# Side-chain changes in a minibinder against an RNA polymerase sigma factor

The starting design is a 91-residue minibinder that rests its second and fourth helices against an RNA polymerase sigma factor from Bdellovibrionota, possibly a single domain of that protein. Nothing here has been made or assayed: all structures and outcomes are computed.

Target sequence: MILFKEYFEQTNDFVRSSIYWMVRSSDVEDLVQESYLKAWKSFRFFDQKSSFKTWIYRIAMNTTYDYLRKSKEVNSQETIDSSSGISDDLSDKDLVTKSLMELSIKHREVFILFYKFDYKIDEIADTLSVPSGTVKSRLNKARDVFKNAIAIHGDGHE

Starting binder: MVKEVVEKLKELAKIESINSEQAVKDFFGVLYMIMYLLNKGILKDKKDINEIINLLNEILKKFGKEKGSYAKLIREVIKHQIEILKEEAKK

Folding the sequences together gives this model.
Amino acid sequence: MILFKEYFEQTNDFVRSSIYWMVRSSDVEDLVQESYLKAWKSFRFFDQKSSFKTWIYRIAMNTTYDYLRKSKEVNSQETIDSSSGISDDLSDKDLVTKSLMELSIKHREVFILFYKFDYKIDEIADTLSVPSGTVKSRLNKARDVFKNAIAIHGDGHE
Amino acid sequence: MVKEVVEKLKELAKIESINSEQAVKDFFGVLYMIMYLLNKGILKDKKDINEIINLLNEILKKFGKEKGSYAKLIREVIKHQIEILKEEAKK
């Protein structure tokens, strides 16, 4: 039997990175800790039909979705003024971040799993509990949106 | 096994800070062992359960104002554990 501390050690970096790429803010650490608190409280329900990595990922993304949905409600009137950034001194990291944030939550998730974490389409389908066709469709849409965002925010002709 | 849990909690009560990844691992380890002993019926004596509750409360008091995300997590997990142990002690 694997102890919960070993599960935490094996997955903490993956969970943190997954949340980081989804939110790209200083709230990542709080979301990581909230996710592991939820996992601890519900660990008796972990039936090992999926890996712990998949199980904690699902908890973490649900936590992140609730956070992002709540932040969108608060910020919907009060536009984020991150556009105040002077892009002349910022790097490709800011371009990638701005472009990722143009993806919807669901499209951003599949994009990150596929391109950042090198998940295959079937692995994403299993992780998200959706059909592979849904993953393909989301990834196609995410790819189109990201390419357009890169073109708009990039300095290729601007 | 119960004695080992009590000794580990006494050791953890003496550390200087709980705001570290190592502290999270140590607390998850001992708290998981407490749940295991409860579920197997090994930890059932009210005196043993109350001793563990007292040690967990001592830890909460010592680190009650420590800042940091790891410290916050550990305190919340300990609070959850104490709630479970109090229900067991009422049986």
């Amino acid at each position: 039997m694997i102890l919960f501390k070993e599960y935490f050690e094996q997955t903490n970096d993956f969970v943190r990175s997954s949340i980081y790429w989804m939110v790209r803010s200083s709230d990542v650490e709080d979301l990581v800790q909230e996710s592991y608190l939820k996992a601890w409280k519900s660990f008796r329900f972990f039936d090992q039909k999926s890996s712990f990595k998949t199980w904690i990922y699902r908890i973490a993304m649900n936590t992140t979705y609730d956070y992002l949905r709540k932040s969108k409600e608060v910020n919907s009137q009060e536009t984020i003024d991150s556009s105040s950034g002077i892009s002349d001194d910022l790097s490709d990291k800011d371009l990638v971040t701005k472009s990722l944030m143009e993806l919807s939550i669901k499209h951003r998730e599949v994009f990150i799993l596929f391109y950042k974490f090198d998940y295959k389409i079937d692995e994403i389908a299993d992780t998200l509990s959706v059909p592979s066709g849904t993953v393909k469709s989301r990834l196609n849409k995410a790819r189109d949106v990201f390419k357009n965002a890169i073109a708009i925010h990039g300095d290729g002709h601007e | 096994m119960v004695k080992e849990v009590v000794e580990k909690l006494k050791e953890l009560a003496k550390i200087e800070s709980i705001n570290s990844e190592q502290a999270v691992k140590d607390f998850f380890g001992v708290l998981y062992m407490i749940m295991y002993l409860l579920n197997k019926g090994i930890l059932k004596d009210k005196k043993d359960i109350n001793e563990i509750i007292n040690l967990l409360n001592e830890i909460l008091k010592k680190f009650g104002k420590e800042k940091g995300s790891y410290a916050k997590l550990i305190r919340e997990v300990i609070k959850h554990q104490i709630e479970i142990l109090k229900e067991e002690a009422k049986k």

Binder helix 2 covers target Phe4, Phe8 and Trp40, while helix 4 runs along the target from Glu29 to Lys41. Each candidate is compared with the parent, the best design so far.

## p.Glu76Met/p.Val77Trp

Relative to the parent, p.Glu76Met/p.Val77Trp is predicted to be highly detrimental to binding. In helix 4, binder Glu76 lies against target Leu37 and Val77 against target Trp40. The candidate has no reliable pose. Tryptophan may be too bulky here, but the two changes cannot be separated.

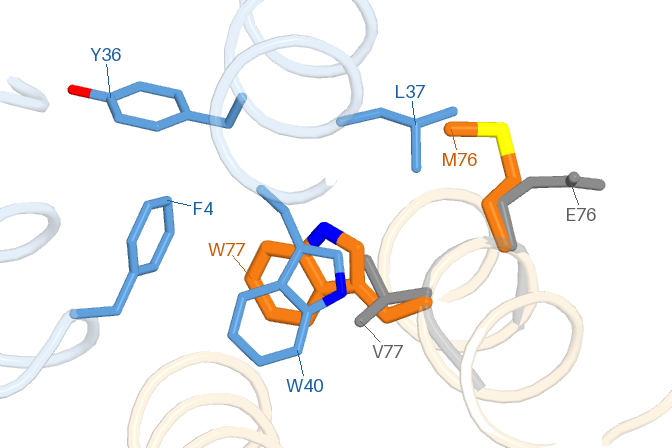
p.Glu76Met/p.Val77Trp overlaid on the parent's pose near target Leu37 and Trp40, with old side chains gray, new ones orange and target residues blue. Each close-up shows one of several predicted models, with close polar atoms joined by dashes; the description keeps to bonds found in a majority of the models.

## p.Leu73Asn

p.Leu73Asn renders the binder far less potent in the model. Binder Leu73, in helix 4, contacts target Gln33, Tyr36 and Leu37. With asparagine no convincing complex forms, perhaps because this parent depends on that nonpolar packing.

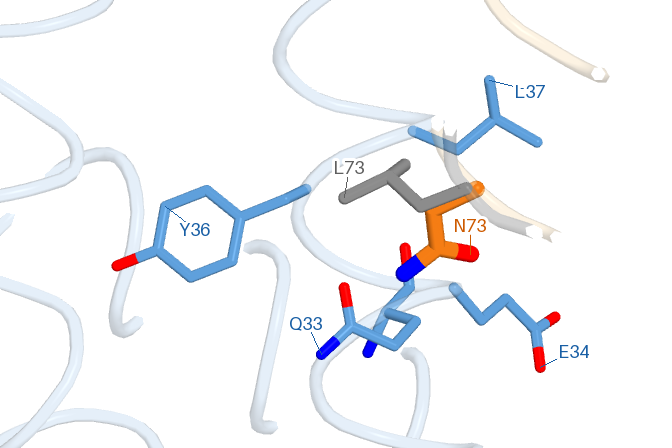
p.Leu73Asn overlaid on the parent's pose beside target Gln33, Tyr36 and Leu37.

## p.Leu73Ser

Put simply, p.Leu73Ser is expected to make the binder stick much less tightly. Its placement becomes uncertain. Serine, small and polar, probably cannot fill the space leucine occupies against target Gln33, Tyr36 and Leu37.

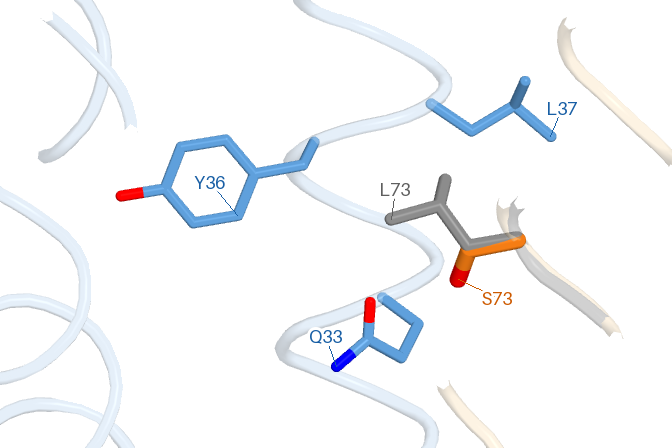
p.Leu73Ser overlaid on the parent's pose, with target Gln33, Tyr36 and Leu37.

## p.Tyr70Phe/p.Leu73Asn

Introduced together, p.Tyr70Phe/p.Leu73Asn gives a severely compromised predicted affinity. Binder Tyr70, in helix 4, touches target Gln33 and hydrogen-bonds to target Arg16; phenylalanine lacks its hydroxyl. No dependable pose emerges, but Asn73 alone does the same, so the contribution of Phe70 is unresolved.

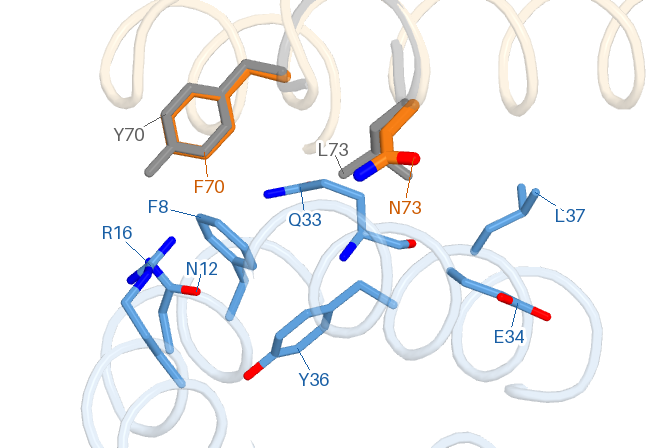
p.Tyr70Phe/p.Leu73Asn overlaid on the parent's pose near target Arg16, Gln33 and Leu37.

## p.Tyr32Leu

The computed effect of p.Tyr32Leu is strongly unfavorable for binding. From helix 2, binder Tyr32 spans target Met1, Leu3, Trp40 and Phe43. The leucine variant cannot be placed with confidence, suggesting that it gives up the ring's broad contact without supplying an alternative.

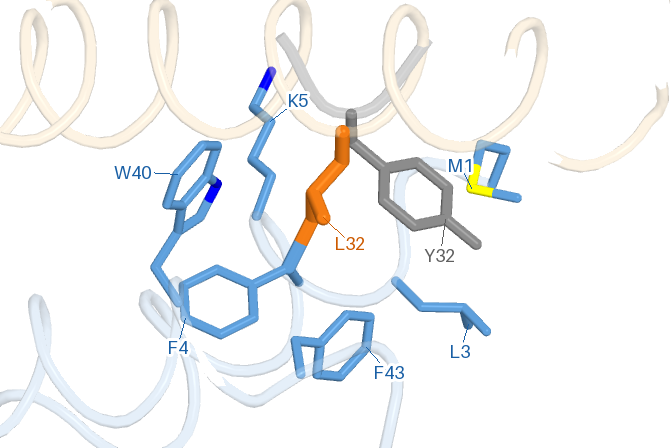
p.Tyr32Leu with target Met1, Leu3, Trp40 and Phe43.

## p.Glu21Leu/p.Tyr32Asp

The binder is changed by p.Glu21Leu/p.Tyr32Asp, and what follows is a predicted enhancement of binding. In helix 2, binder Leu21 keeps glutamate's contact with target Phe8, offering the ring a more hydrophobic partner. Binder Asp32 trades tyrosine's packing for contact with target Phe4 and hydrogen bonds to the backbone of Phe4 and Lys5. A carboxylate plausibly suits these amides at the start of a target helix.

The salt bridge from binder Lys25 to target Glu9 is lost. Neither change can be credited alone, and both pass into the new parent.

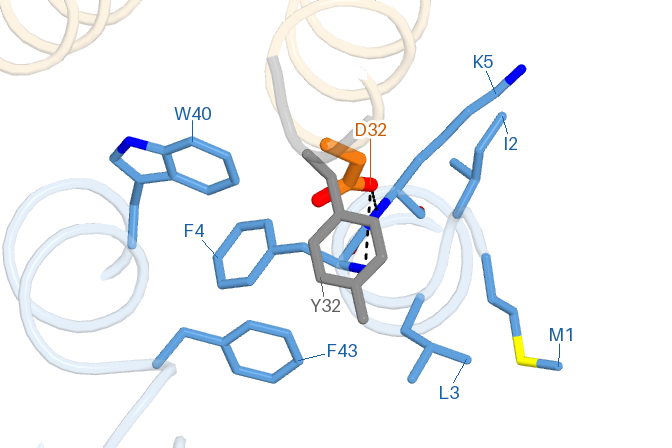
p.Tyr32Asp beside target Leu3, Phe4 and Lys5.

## p.Lys25Phe/p.Leu31Glu

p.Lys25Phe/p.Leu31Glu is likely, in the model, to be very harmful to binding. In helix 2, binder Lys25 contacts target Lys5, Phe8 and Glu9, and binder Leu31 meets target Trp40. The candidate finds no settled pose. Losing a positive charge near Glu9 or putting a carboxylate against Trp40 could each be responsible.

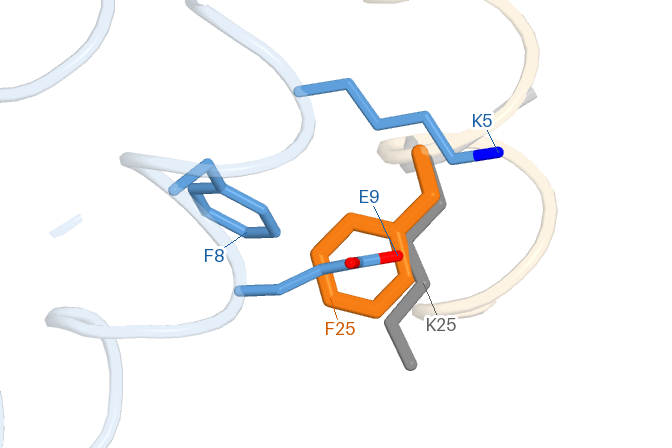
p.Lys25Phe overlaid on the parent's pose near target Lys5, Phe8 and Glu9.

## p.Leu73Asn in the Leu21/Asp32 background

Here p.Leu73Asn leaves the binder's predicted potency about the same. Binder Asn73 loses target Tyr36 and Leu37 but touches and hydrogen-bonds to Gln33, while binder Tyr70 gains a hydrogen bond to target Glu29. These bonds may offset the lost packing, given the revised helix 2. The parent keeps leucine.

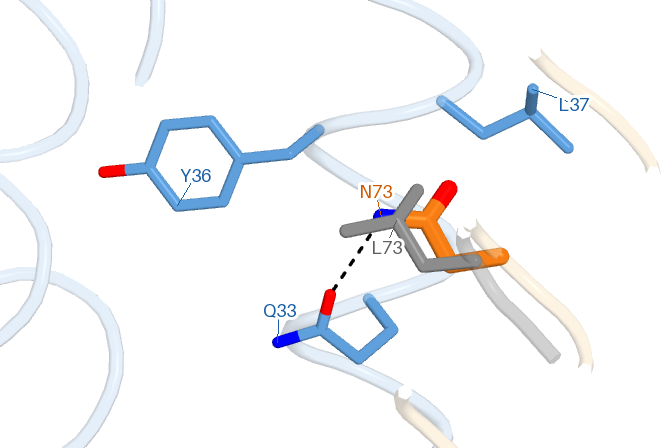
p.Leu73Asn with target Gln33, Tyr36 and Leu37.

## p.Asn39Asp/p.Asp45Glu

With p.Asn39Asp/p.Asp45Glu, the binder is expected to stick much as before. Neither binder position 39, in helix 2, nor loop position 45 contacts the target consistently, before or after, which probably explains the tolerance. Neither change is retained.

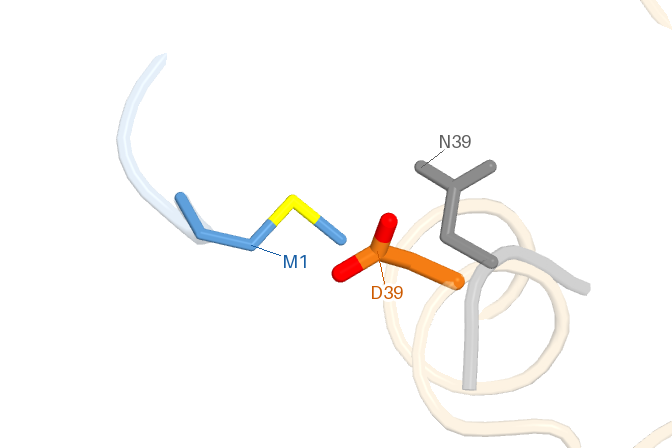
p.Asn39Asp near target Met1.

## p.Tyr70Phe

Introduced alone, p.Tyr70Phe compromises the predicted affinity. Binder Tyr70 rests on target Gln33, whereas Phe70 makes no lasting contact; a new contact between binder His80 and target Trp40 does not compensate. The hydroxyl may help seat the ring on this polar surface, although it forms no steady hydrogen bond to the target in this parent.

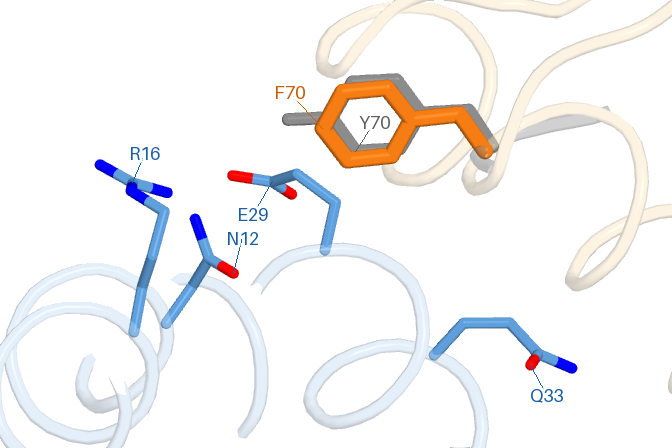
p.Tyr70Phe among target Arg16, Glu29 and Gln33.

## p.Ser69Tyr

The modelled effect of p.Ser69Tyr on binding is highly unfavorable. Binder Ser69, in helix 4, touches target Glu29 and Gln33 and hydrogen-bonds to Asp30. Tyrosine yields no credible complex, probably because its ring crowds a site suited to a short hydrogen-bond donor.

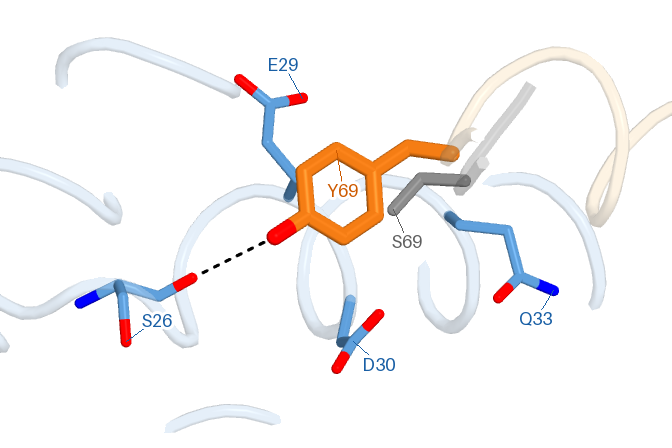
p.Ser69Tyr near target Glu29, Asp30 and Gln33.

## p.Val24Pro/p.Asp32Trp

The change p.Val24Pro/p.Asp32Trp brings a large predicted impairment of binding. Binder Val24 contacts target Phe8, and Asp32 bonds to the target backbone; the candidate has no well-defined pose. Proline may distort helix 2, and tryptophan cannot reproduce the carboxylate's hydrogen bonds. Either could account for the loss.

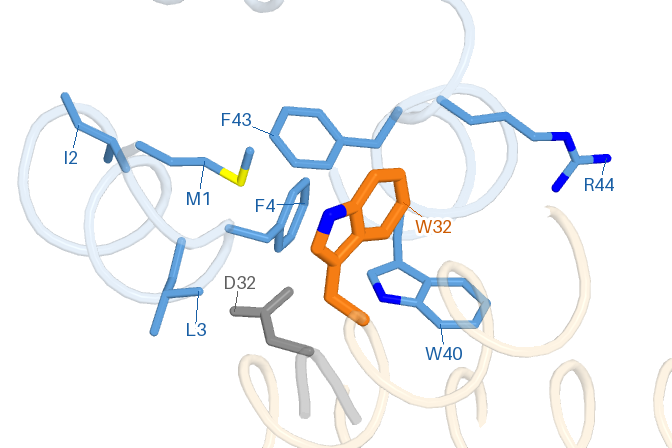
p.Asp32Trp beside target Leu3, Phe4 and Trp40.

## p.Ile49Met

Relative to the parent, p.Ile49Met is predicted to be roughly neutral for binding. Binder position 49 lies in helix 3, away from the target, and neither hydrophobic side chain engages the interface. The parent keeps isoleucine.

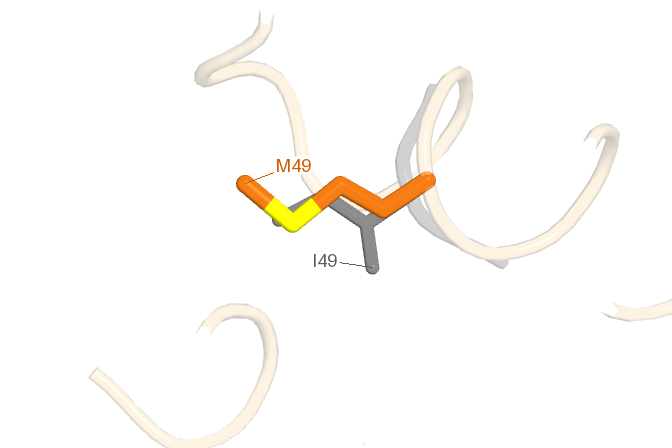
p.Ile49Met, with no target residue close enough to be drawn.

## p.Leu73Ala

p.Leu73Ala renders the binder far less potent by prediction, and no trustworthy pose remains. Alanine presumably offers neither leucine's reach toward target Tyr36 and Leu37 nor the hydrogen bond to Gln33 that asparagine makes in this background.

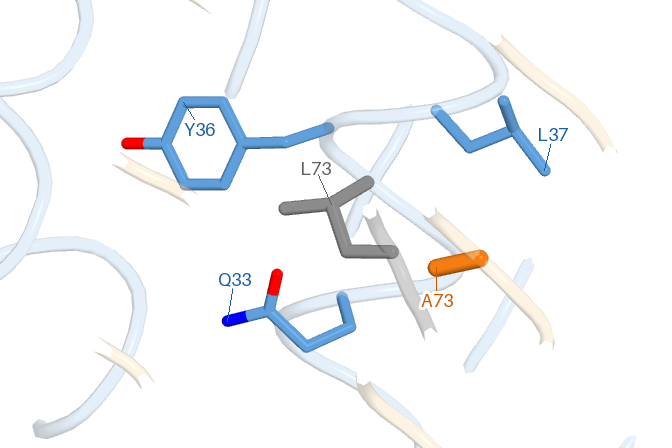
p.Leu73Ala with target Gln33, Tyr36 and Leu37.

## p.Val77Leu

Put simply, p.Val77Leu is expected to make the binder stick more tightly. Binder Val77 touches only target Trp40, while Leu77 also reaches Leu37. The extra carbon appears to extend hydrophobic packing without the bulk of tryptophan. This candidate becomes the parent.

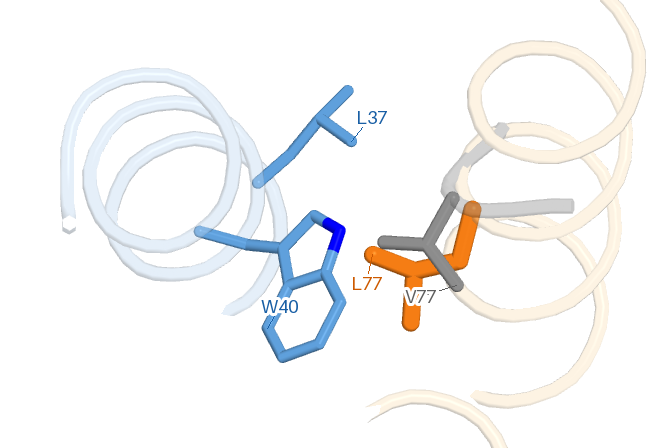
p.Val77Leu beside target Leu37 and Trp40.

## p.Tyr70Leu

Introduced into the binder, p.Tyr70Leu gives a greatly reduced computed affinity. Binder Tyr70 lies on target Gln33, but the leucine variant has no assured placement. As with phenylalanine, a wholly nonpolar side chain seems ill suited to this polar patch.

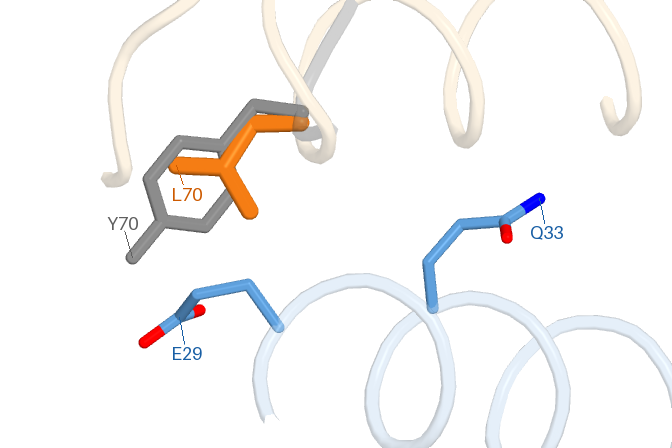
p.Tyr70Leu near target Glu29 and Gln33.

## p.Asp45Glu/p.Tyr70Phe

The predicted effect of p.Asp45Glu/p.Tyr70Phe is strongly unfavorable for binding. Binder position 45 stays clear of the target, and Phe70 here retains tyrosine's contact with target Gln33, so the contacts do not explain the loss. Earlier candidates point toward Phe70, although this pair does not isolate it.

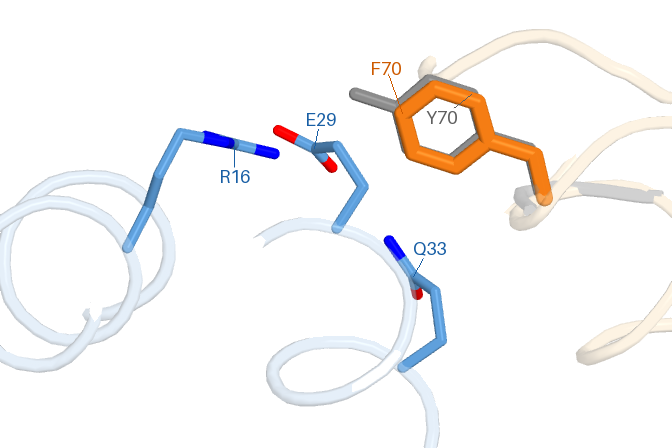
p.Tyr70Phe with target Arg16, Glu29 and Gln33.

## The final design and what the target favors

The best design carries p.Glu21Leu/p.Tyr32Asp/p.Val77Leu. It is predicted to bind far better than the starting design, with a confidently modelled interface.

Final binder: MVKEVVEKLKELAKIESINSLQAVKDFFGVLDMIMYLLNKGILKDKKDINEIINLLNEILKKFGKEKGSYAKLIRELIKHQIEILKEEAKK

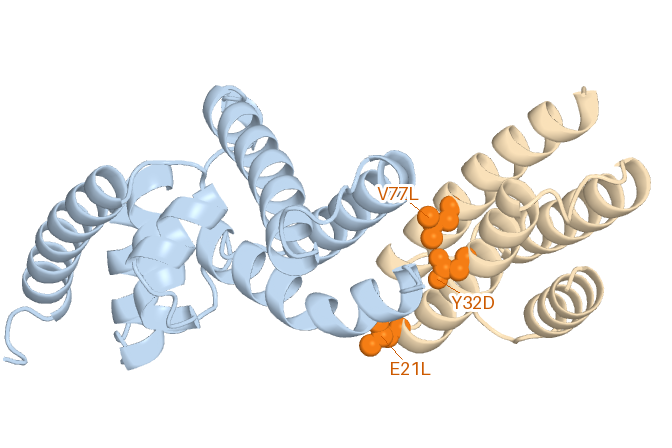
The whole final complex, with the target pale blue, the binder pale orange and side chains that differ from the start as orange spheres.

The predictions favor hydrophobic cover for the target's aromatic residues. Binder Leu21, Val24 and Phe28 meet target Phe8, while Phe28, Leu31, Met35 and Leu77 meet target Trp40. Leucine at binder positions 73 and 77 covers target Leu37, with Glu76 and His80 extending the contact to Lys41.

At the edges, the predictions favor specific polar groups: binder Asp32, supported only together with Leu21, for the backbone of target Phe4 and Lys5; a small Ser69 for target Asp30; and Tyr70 over target Gln33.

They disfavor alanine or serine at binder position 73, where asparagine is tolerated only after helix 2 is revised. They also argue against phenylalanine or leucine at 70, tyrosine at 69 and leucine at 32. Tryptophan at 32 or 77, proline at 24, phenylalanine at 25, glutamate at 31 and methionine at 76 are suspect, although each appears only in a pair. Changes at binder positions 39, 45 and 49, outside the interface, offer no predicted gain.